The target is an HTH cro/C1-type domain-containing protein from Nonomuraea, possibly a single domain of it.

Target sequence: MLWEVISALSSLLVGKMAGQLGAWLRQELTRRGYDLAKGGQSQFAREADVHVSIINRVVNKGQGVEIDVLRRIGRALGFNVGEMLVLAGQVERDELPVRPPEELEEASHPEPAPDTNPYSDPYERQVWEMEGLSEFVRRSMIVAMQSAIRMEEEEDKRPNADVRQFRRPS

Starting nanobody, numbered sequentially along the chain: QVQLQESGGGLVQPGGSLRLSCAASGFTFSNYVMRWYRQAPGEEREFVAFINLDGSLTNYADSVKGRFTISRDNGKNTLYLQMNSLKPEDTAVYFCVADYRGTPPSWGQGTQVTVSS

Backbone model:
Amino acid sequence: MLWEVISALSSLLVGKMAGQLGAWLRQELTRRGYDLAKGGQSQFAREADVHVSIINRVVNKGQGVEIDVLRRIGRALGFNVGEMLVLAGQVERDELPVRPPEELEEASHPEPAPDTNPYSDPYERQVWEMEGLSEFVRRSMIVAMQSAIRMEEEEDKRPNADVRQFRRPS
Amino acid sequence: QVQLQESGGGLVQPGGSLRLSCAASGFTFSNYVMRWYRQAPGEEREFVAFINLDGSLTNYADSVKGRFTISRDNGKNTLYLQMNSLKPEDTAVYFCVADYRGTPPSWGQGTQVTVSS
């Protein structure tokens, strides 16, 4: 008995969310001055370059749309497709923004090779991983870095200088 | 405070051309969808043309397609309507309309266009 009432209320709440885009679009078009009783849906459909039958089904029947149609609706109203997906209830706001494509391509590379880097210091490891340099050149640069760091540490003992400001990675 | 000021209206012979401007101030113009509407005496306001935020999407009333061109310059905060091959039926007050998400549209005061011999 109580379980059945809870299930019915959950289904009612889900049903209310299923028409979320349509309800929002009807209110937004009315707010922006479209006369939905007098050709406003046809006018909006023309502006968005979307078939009026699609706008009618969204607004009056709560039907979903393909992402290309959603994008066109958004462009006509001043929303990007990500904002439209949130408004339609298809994604949560905290799932946006997404990383740039170049970061996604970098993240999709195979798992890193086993760690063969002979250094533990983060800056020395970065030099070792540089492309376009022979092992000899990379090792020589690391030795030069180690010498420079020792020199900075010796100068730091004389006055109270903040050596970390000179070691920032760029 | 959305402020819109139309200009460029006037008297022109049939077949002539006019270019309307709408100077926008008091808001971030590039965040607004823009429209031109017109109203002839004794008639309801009529949609003329639409342009989205960056100008990548434009649409027109059937009565003006091929003759009118809407454009915007977001660097100058200005909306334009190029009107060619004007007809007596185009005689109306032309309104610039600014439209921002979630708010009622803002209307300019209008500029008169009269097409007559």
């Amino acid at each position: 008995m109580l379980w059945e009432v809870i299930s019915a209320l959950s289904s009612l709440l889900v049903g209310k969310m299923a028409g979320q885009l349509g309800a929002w679009l009807r209110q937004e078009l009315t707010r922006r001055g479209y006369d939905l009783a007098k050709g406003g849906q046809s006018q909006f459909a023309r502006e968005a370059d979307v078939h009026v039958s699609i706008i009618n089904r969204v607004v009056n029947k709560g039907q979903g749309v393909e992402i290309d149609v959603l994008r066109r609706i958004g462009r006509a109203l001043g929303f990007n497709v990500g904002e439209m997906l949130v408004l339609a209830g298809q994604v949560e706001r905290d799932e946006l923004p997404v990383r740039p494509p170049e970061e996604l391509e970098e993240a999709s590379h195979p798992e890193p090779a086993p760690d063969t880097n002979p250094y533990s210091d983060p800056y020395e490891r970065q030099v070792w991983e540089m492309e376009g340099l022979s092992e000899f050149v990379r090792r020589s640069m690391i030795v030069a870095m180690q010498s420079a760091i020792r020199m900075e540490e010796e100068e730091d003992k004389r006055p109270n200088a903040d050596v970390r400001q000179f070691r920032r990675p760029s | 405070q959305v402020q819109l000021q139309e200009s460029g209206g006037g008297l022109v012979q049939p077949g002539g051309s006019l270019r309307l401007s709408c100077a926008a101030s008091g808001f971030t113009f590039s965040n607004y969808v823009m429209r031109w509407y017109r109203q002839a005496p004794g008639e309801e306001r009529e949609f003329v043309a639409f342009i989205n935020l960056d100008g990548s999407l434009t649409n027109y009333a059937d009565s003006v397609k091929g003759r009118f061109t809407i454009s915007r310059d977001n660097g100058k905060n200005t909306l334009y309507l190029q009107m060619n091959s004007l007809k007596p039926e185009d005689t109306a007050v032309y309104f610039c309309v600014a439209d921002y998400r979630g708010t009622p549209p803002s209307w300019g005061q209008g500029t008169q266009v009269t097409v007559s011999s």

Nothing here was measured in the lab: the structures are computed, and every effect is called from a model's assessment of the interface.

The first design changes the binder's Pro105 to Ala, with the starting nanobody as the reference. This CDR3 proline rests against Arg32, on a target helix. The mutation is predicted to diminish binding sharply, and no reliable complex emerges. Alanine lacks the ring that both restrains the backbone and offers a surface to the arginine, and either loss could be responsible.

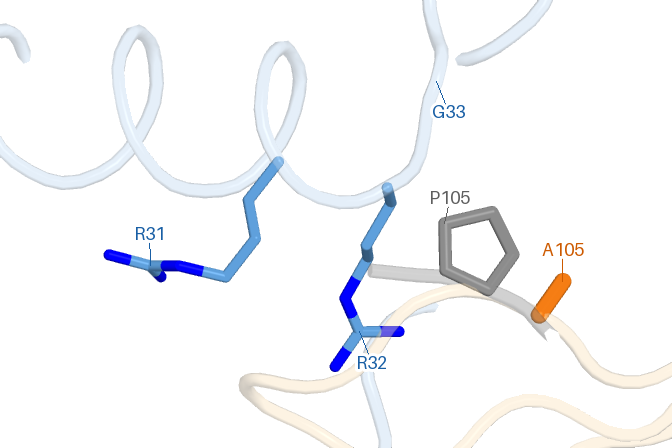
Pro105 to Ala near target Arg31, Arg32 and Gly33, with the old side chain gray, the new one orange and the target's residues blue. Here and below, any dashes link polar atoms that lie close in one sampled model; the text counts only contacts that most of the models share.

In CDR2, the binder's Leu57 lies against target Arg75, and the next design changes Leu57 to Ser. Predicted binding falls steeply, leaving no dependable pose. Arginine has a long hydrocarbon stem beneath its charged tip, and a small polar serine probably cannot cover it as leucine does.

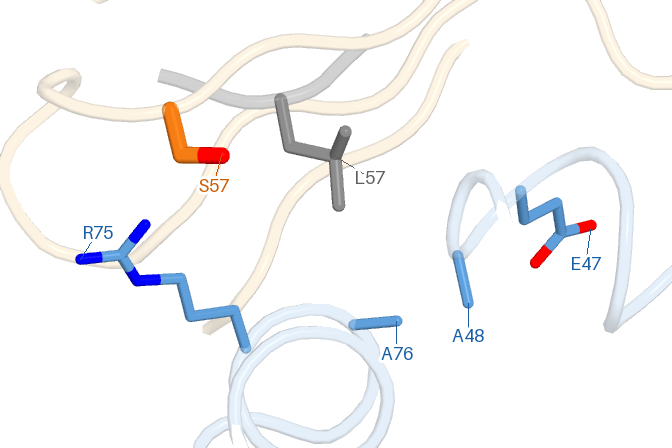
Leu57 to Ser, with target Glu47, Ala48, Arg75 and Ala76.

Two mutations come together next, Val33 to Trp in CDR1 and Pro104 to Tyr in CDR3. The valine contacts target Leu77, while the proline only grazes target Arg31. The pair is predicted to diminish binding greatly, and the nanobody cannot be placed with confidence. Tryptophan may crowd a space suited to valine, or tyrosine may loosen the loop, but the effects cannot be separated.

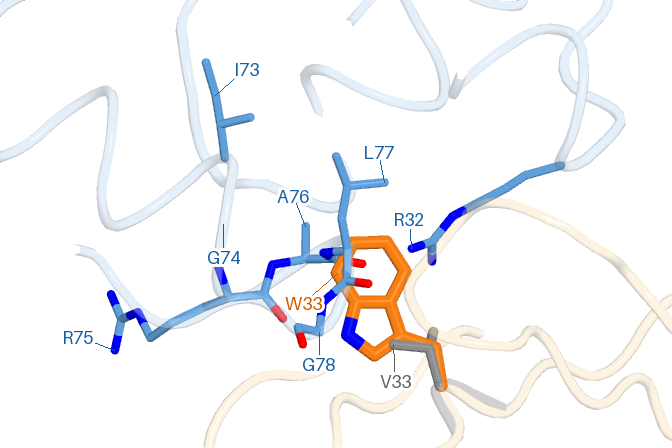
Val33 to Trp in a superimposed view, with target Arg32, Ala76, Leu77 and Gly78.

Another design combines Phe50 to Tyr with Asp99 to Met. Phe50, in CDR2, sits against target Glu47 and Ala76, and Asp99, in CDR3, forms a salt bridge with target Arg32. A large loss of binding is predicted, with no credible pose. Tyrosine adds a hydroxyl that needs room and a partner, while methionine removes a complementary charge. Either or both might be at fault.

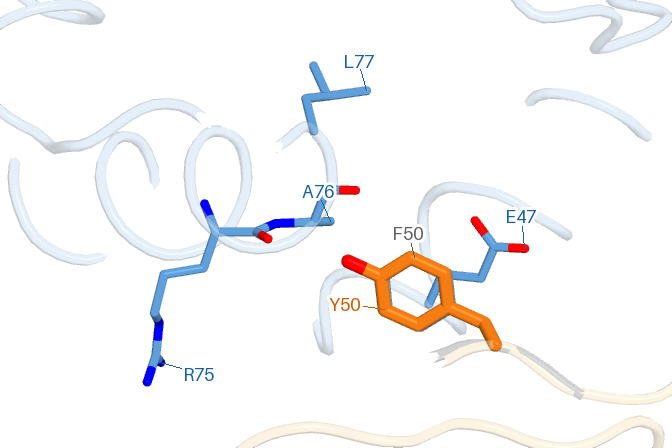
Phe50 to Tyr in a superimposed view, with target Glu47, Arg75, Ala76 and Leu77.

Returning to the leucine that contacts target Arg75, the next design changes Leu57 to Trp. This is predicted to boost binding, and the design becomes the reference. Tryptophan keeps the Arg75 contact, and its broad ring plausibly covers the arginine better, which also fits the result with serine. Elsewhere, binder Arg35 gains a hydrogen bond to the backbone of target Ala76, and binder Tyr37 gains one to target Glu47. The binder's Asn59 stops packing against Glu47, and its Asp99 loses the packing and salt bridge with Arg32, so the gain may reflect a wider resettling.

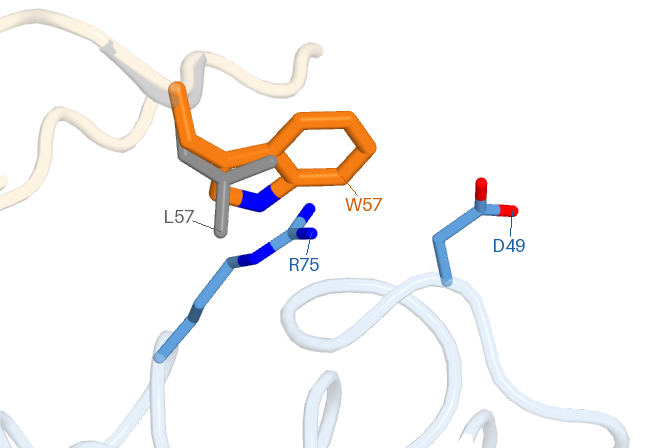
Leu57 to Trp in a superimposed view, with target Asp49 and Arg75.

With Trp57 in place, the following mutation is Arg101 to His. This CDR3 arginine hydrogen-bonds to the backbone of target Gly78, leans on Phe79 in the same loop, and forms a salt bridge with helical Glu83. The change is predicted to diminish binding, so the reference stands. Histidine keeps only the Phe79 contact, probably because it is shorter and mostly uncharged. Binder Asp99 recovers its salt bridge, while binder Tyr37 loses a hydrogen bond to target Gln43.

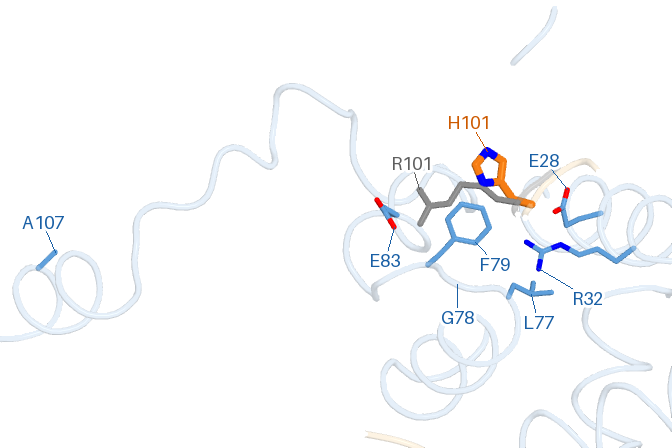
Arg101 to His, with target Gly78, Phe79 and Glu83 among the residues drawn.

One position earlier in CDR3, a design changes Tyr100 to Asn. The tyrosine makes only glancing contact with target Arg32. Predicted binding drops sharply, and no trustworthy pose remains. So slight a contact does not explain the loss, though the ring may help support the loop.

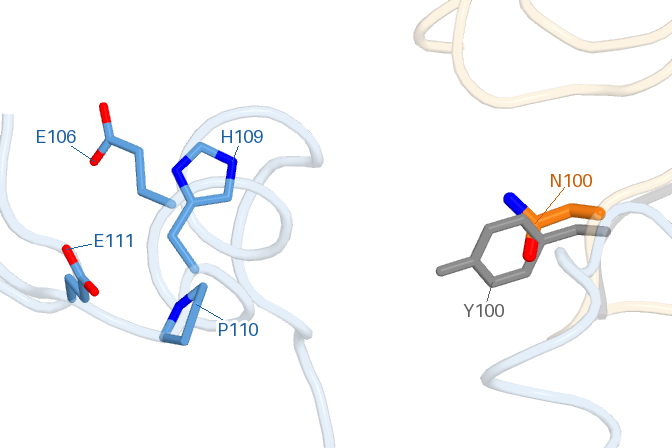
Tyr100 to Asn, with target Glu106, His109, Pro110 and Glu111.

The next mutation is Gly102 to Tyr, also in CDR3. Having no side chain, the glycine engages target Glu28 through a backbone hydrogen bond. The model predicts a boost in binding, and Tyr102 joins Trp57 in the reference. The backbone bond survives, while the tyrosine packs against target Trp24, Glu28, Arg31 and Phe79 and hydrogen-bonds to Trp24. The pose shifts, and Trp57 also reaches target Ala48. The ring appears to fill a partly aromatic patch that glycine left unused.

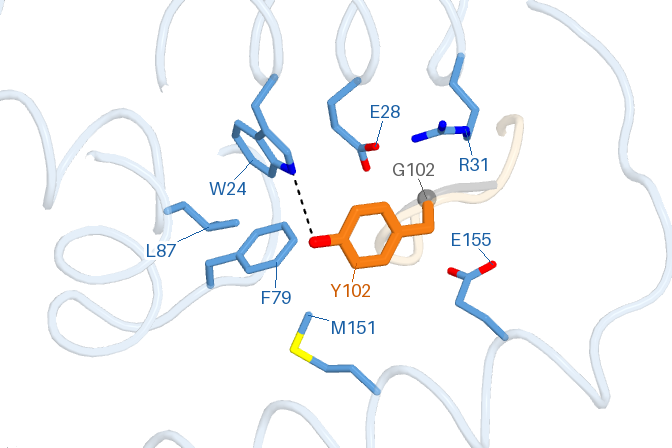
Gly102 to Tyr in a superimposed view, with target Trp24, Glu28, Arg31 and Phe79.

A further design pairs Asp99 to Gln with Tyr102 to Trp. In the current reference Asp99 just brushes target Arg32, whereas Tyr102 has the contacts just described. Together the mutations are predicted to diminish binding severely, with no convincing complex. Tryptophan is bulkier and lacks the hydroxyl, and glutamine removes a negative charge near an arginine, but neither can be singled out.

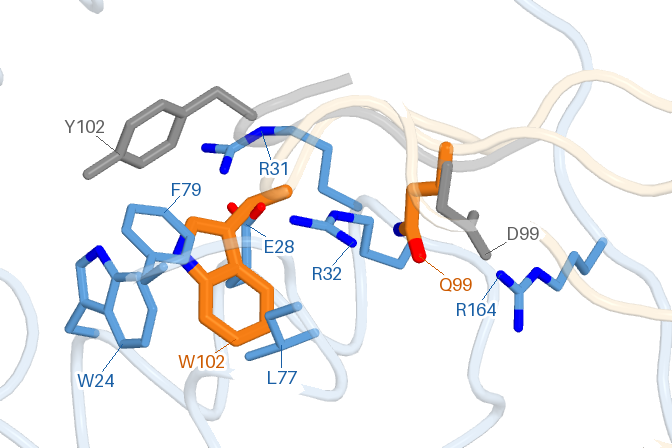
Tyr102 to Trp and Asp99 to Gln in a superimposed view, with target Trp24, Glu28, Arg31, Arg32 and Phe79.

Next comes Arg101 to Lys, at the residue that links target Gly78, Phe79 and Glu83. Predicted binding is essentially unchanged, and the reference keeps arginine. Lysine retains the Phe79 contact and the Glu83 salt bridge, although the Gly78 hydrogen bond disappears, as does the contact between binder Trp57 and target Ala48. Set beside histidine, this suggests that length and positive charge matter more than that hydrogen bond.

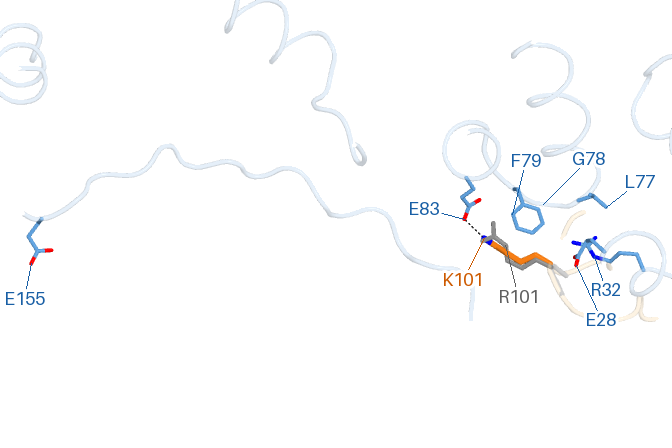
Arg101 to Lys, with target Gly78, Phe79 and Glu83 among the residues drawn.

The binder's Thr103 lightly touches target Arg31 and Arg32, and the next design changes Thr103 to Glu. The mutation is predicted to leave binding about level and is not carried forward. Glutamate skims both arginines and target Glu28 without forming a salt bridge. Placing an opposite charge nearby seems to offer little when the groups do not pair.

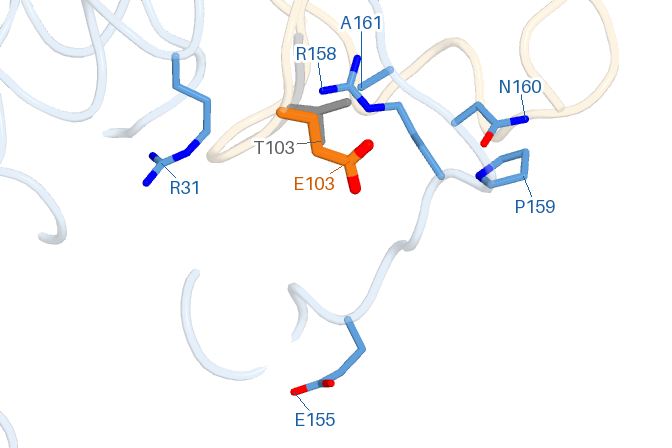
Thr103 to Glu, with target Arg31, Glu155 and Arg158 among the residues drawn.

Its neighbor is changed next, Pro104 to Asn. This proline has only marginal contact with target Arg31. Binding is predicted to diminish greatly, and the model finds no secure placement. Lost contact hardly accounts for this, so the proline may instead hold CDR3 in shape. That would be consistent with the earlier paired mutation here, though it remains an inference.

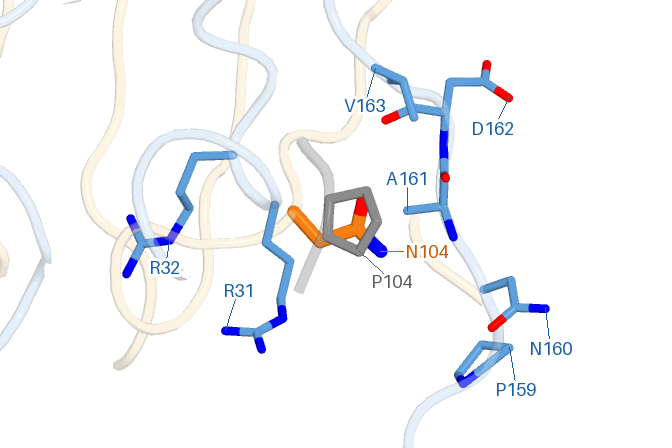
Pro104 to Asn in a superimposed view, with target Arg31 and Arg32 among the residues drawn.

Another design changes Tyr102 to Asn, replacing the ring that meets target Trp24, Glu28, Arg31 and Phe79. The mutation is predicted to diminish binding, and tyrosine stays. Asparagine preserves just the backbone hydrogen bond to Glu28, as glycine did. This supports the idea that the benefit of tyrosine comes from its side-chain packing and its hydrogen bond to Trp24.

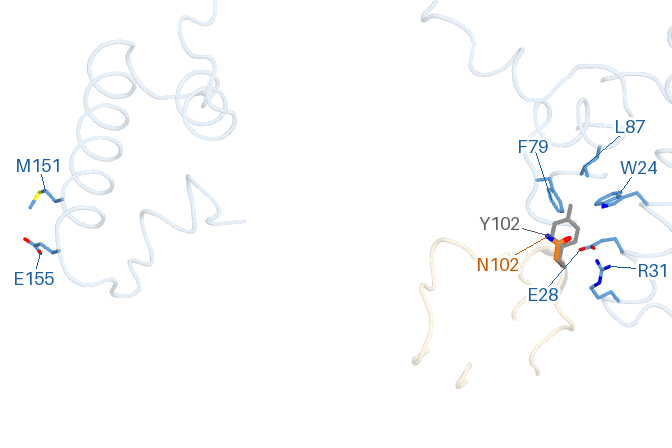
Tyr102 to Asn, with target Trp24, Glu28, Arg31 and Phe79.

The following design changes Arg101 to Thr, again where the binder meets target Gly78, Phe79 and Glu83. A steep decline in binding is predicted, without a reliable pose. Threonine is short, branched and neutral, so it probably neither reaches Glu83 nor covers Phe79. That fits the series, in which lysine keeps both contacts and histidine keeps one.

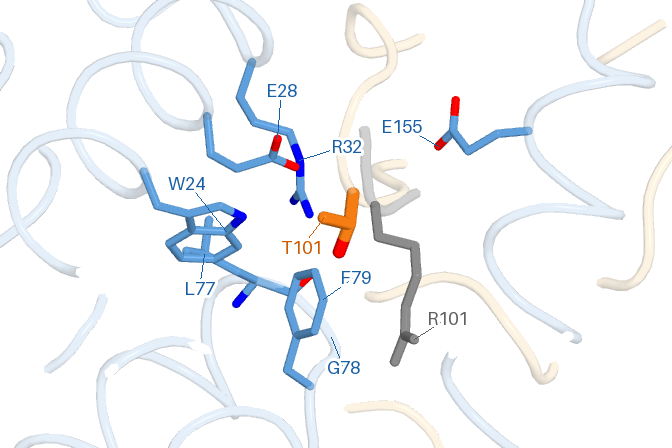
Arg101 to Thr in a superimposed view, with target Glu28, Leu77, Gly78 and Phe79.

Two CDR2 mutations follow together, Phe50 to Leu and Leu53 to Ile. In the current reference, Phe50 lies against target Arg75 and Ala76, and Leu53 grazes target Gly78. The combination is predicted to boost binding, and both mutations enter the reference. Leu50 packs against target Glu47, while Ile53 remains at the fringe near Gly78. Binder Val33 gains contact with target Ala76, and binder Arg35 forms a hydrogen bond to target Tyr34. A smaller hydrophobic residue at position 50 may let the surfaces settle together, but neither mutation is tested alone.

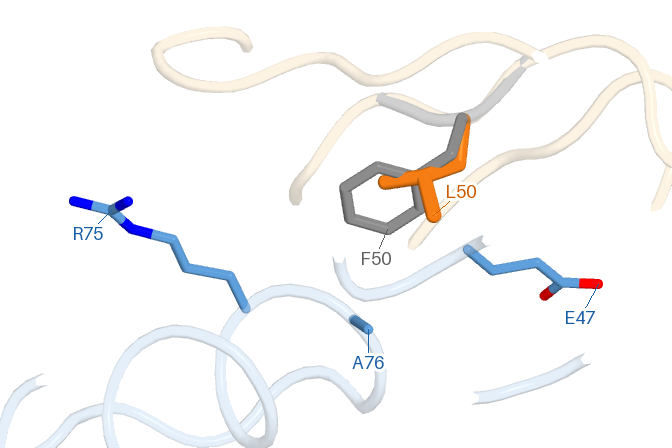
Phe50 to Leu, with target Glu47, Arg75 and Ala76.

The next design joins Leu50 to Lys with Thr103 to Trp. The leucine rests on target Glu47, and the threonine sits at the edge of target Arg31 and Arg32. These mutations are predicted to diminish binding drastically, leaving no well-defined complex. Although lysine could in principle pair with Glu47, it may be costly to bury, and tryptophan may crowd the arginines. The cause cannot be assigned to either.

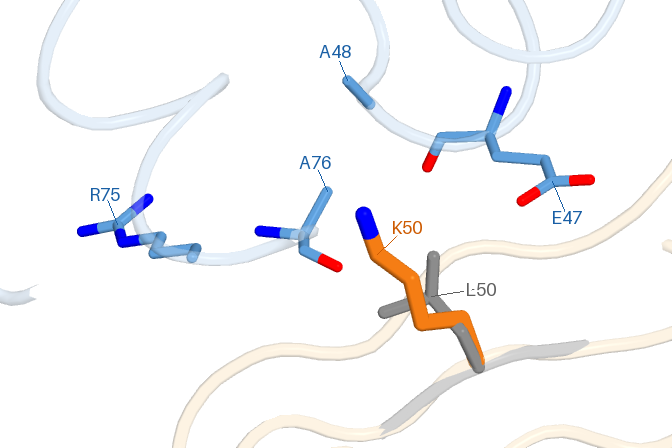
Leu50 to Lys in a superimposed view, with target Glu47, Ala48, Arg75 and Ala76.

The best design overall carries Phe50 to Leu, Leu53 to Ile, Leu57 to Trp and Gly102 to Tyr. Its interface is modelled with confidence, and it is predicted to bind far better than the starting nanobody.

Final sequence: QVQLQESGGGLVQPGGSLRLSCAASGFTFSNYVMRWYRQAPGEEREFVALINIDGSWTNYADSVKGRFTISRDNGKNTLYLQMNSLKPEDTAVYFCVADYRYTPPSWGQGTQVTVSS

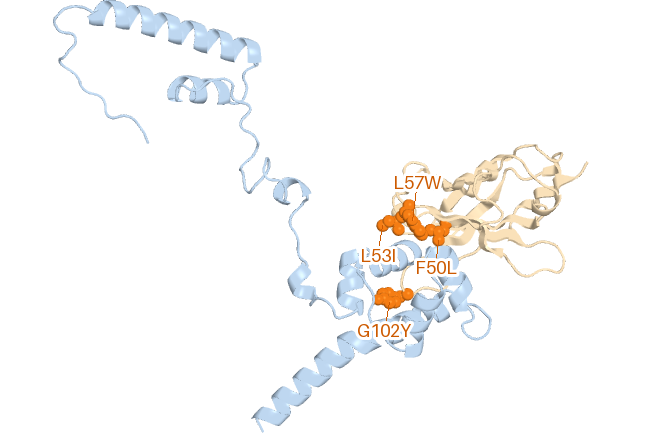
The whole final complex, with the target pale blue, the binder pale orange and the side chains that differ from the start as orange spheres.

Against this target, the predictions favor a binder with tyrosine at position 102 to cover target Trp24, Glu28 and Phe79, and a long, positive residue at 101, arginine or lysine, to cross Phe79 and reach Glu83. They favor a large aromatic side chain at binder position 57 against target Arg75 and Ala48. Leucine at 50, against target Glu47, is favored in combination with isoleucine at 53.

The modelled interface also rests on binder residues that are never varied. Arg35, Tyr37, Phe47 and Asn59 gather around target Glu47, and Glu44 pairs with target Lys38. Arg35 also lies close to the like charge of target Arg32, a possible strain that remains untested.

The predictions argue against small polar replacements at binder positions 57, 101 and 102, and for keeping Tyr100, Pro104 and Pro105, even though the first two scarcely meet the target. Replacing Val33 or Asp99, putting tyrosine or lysine at 50, or putting tryptophan at 102 or 103 calls for caution, although those changes appear only in pairs.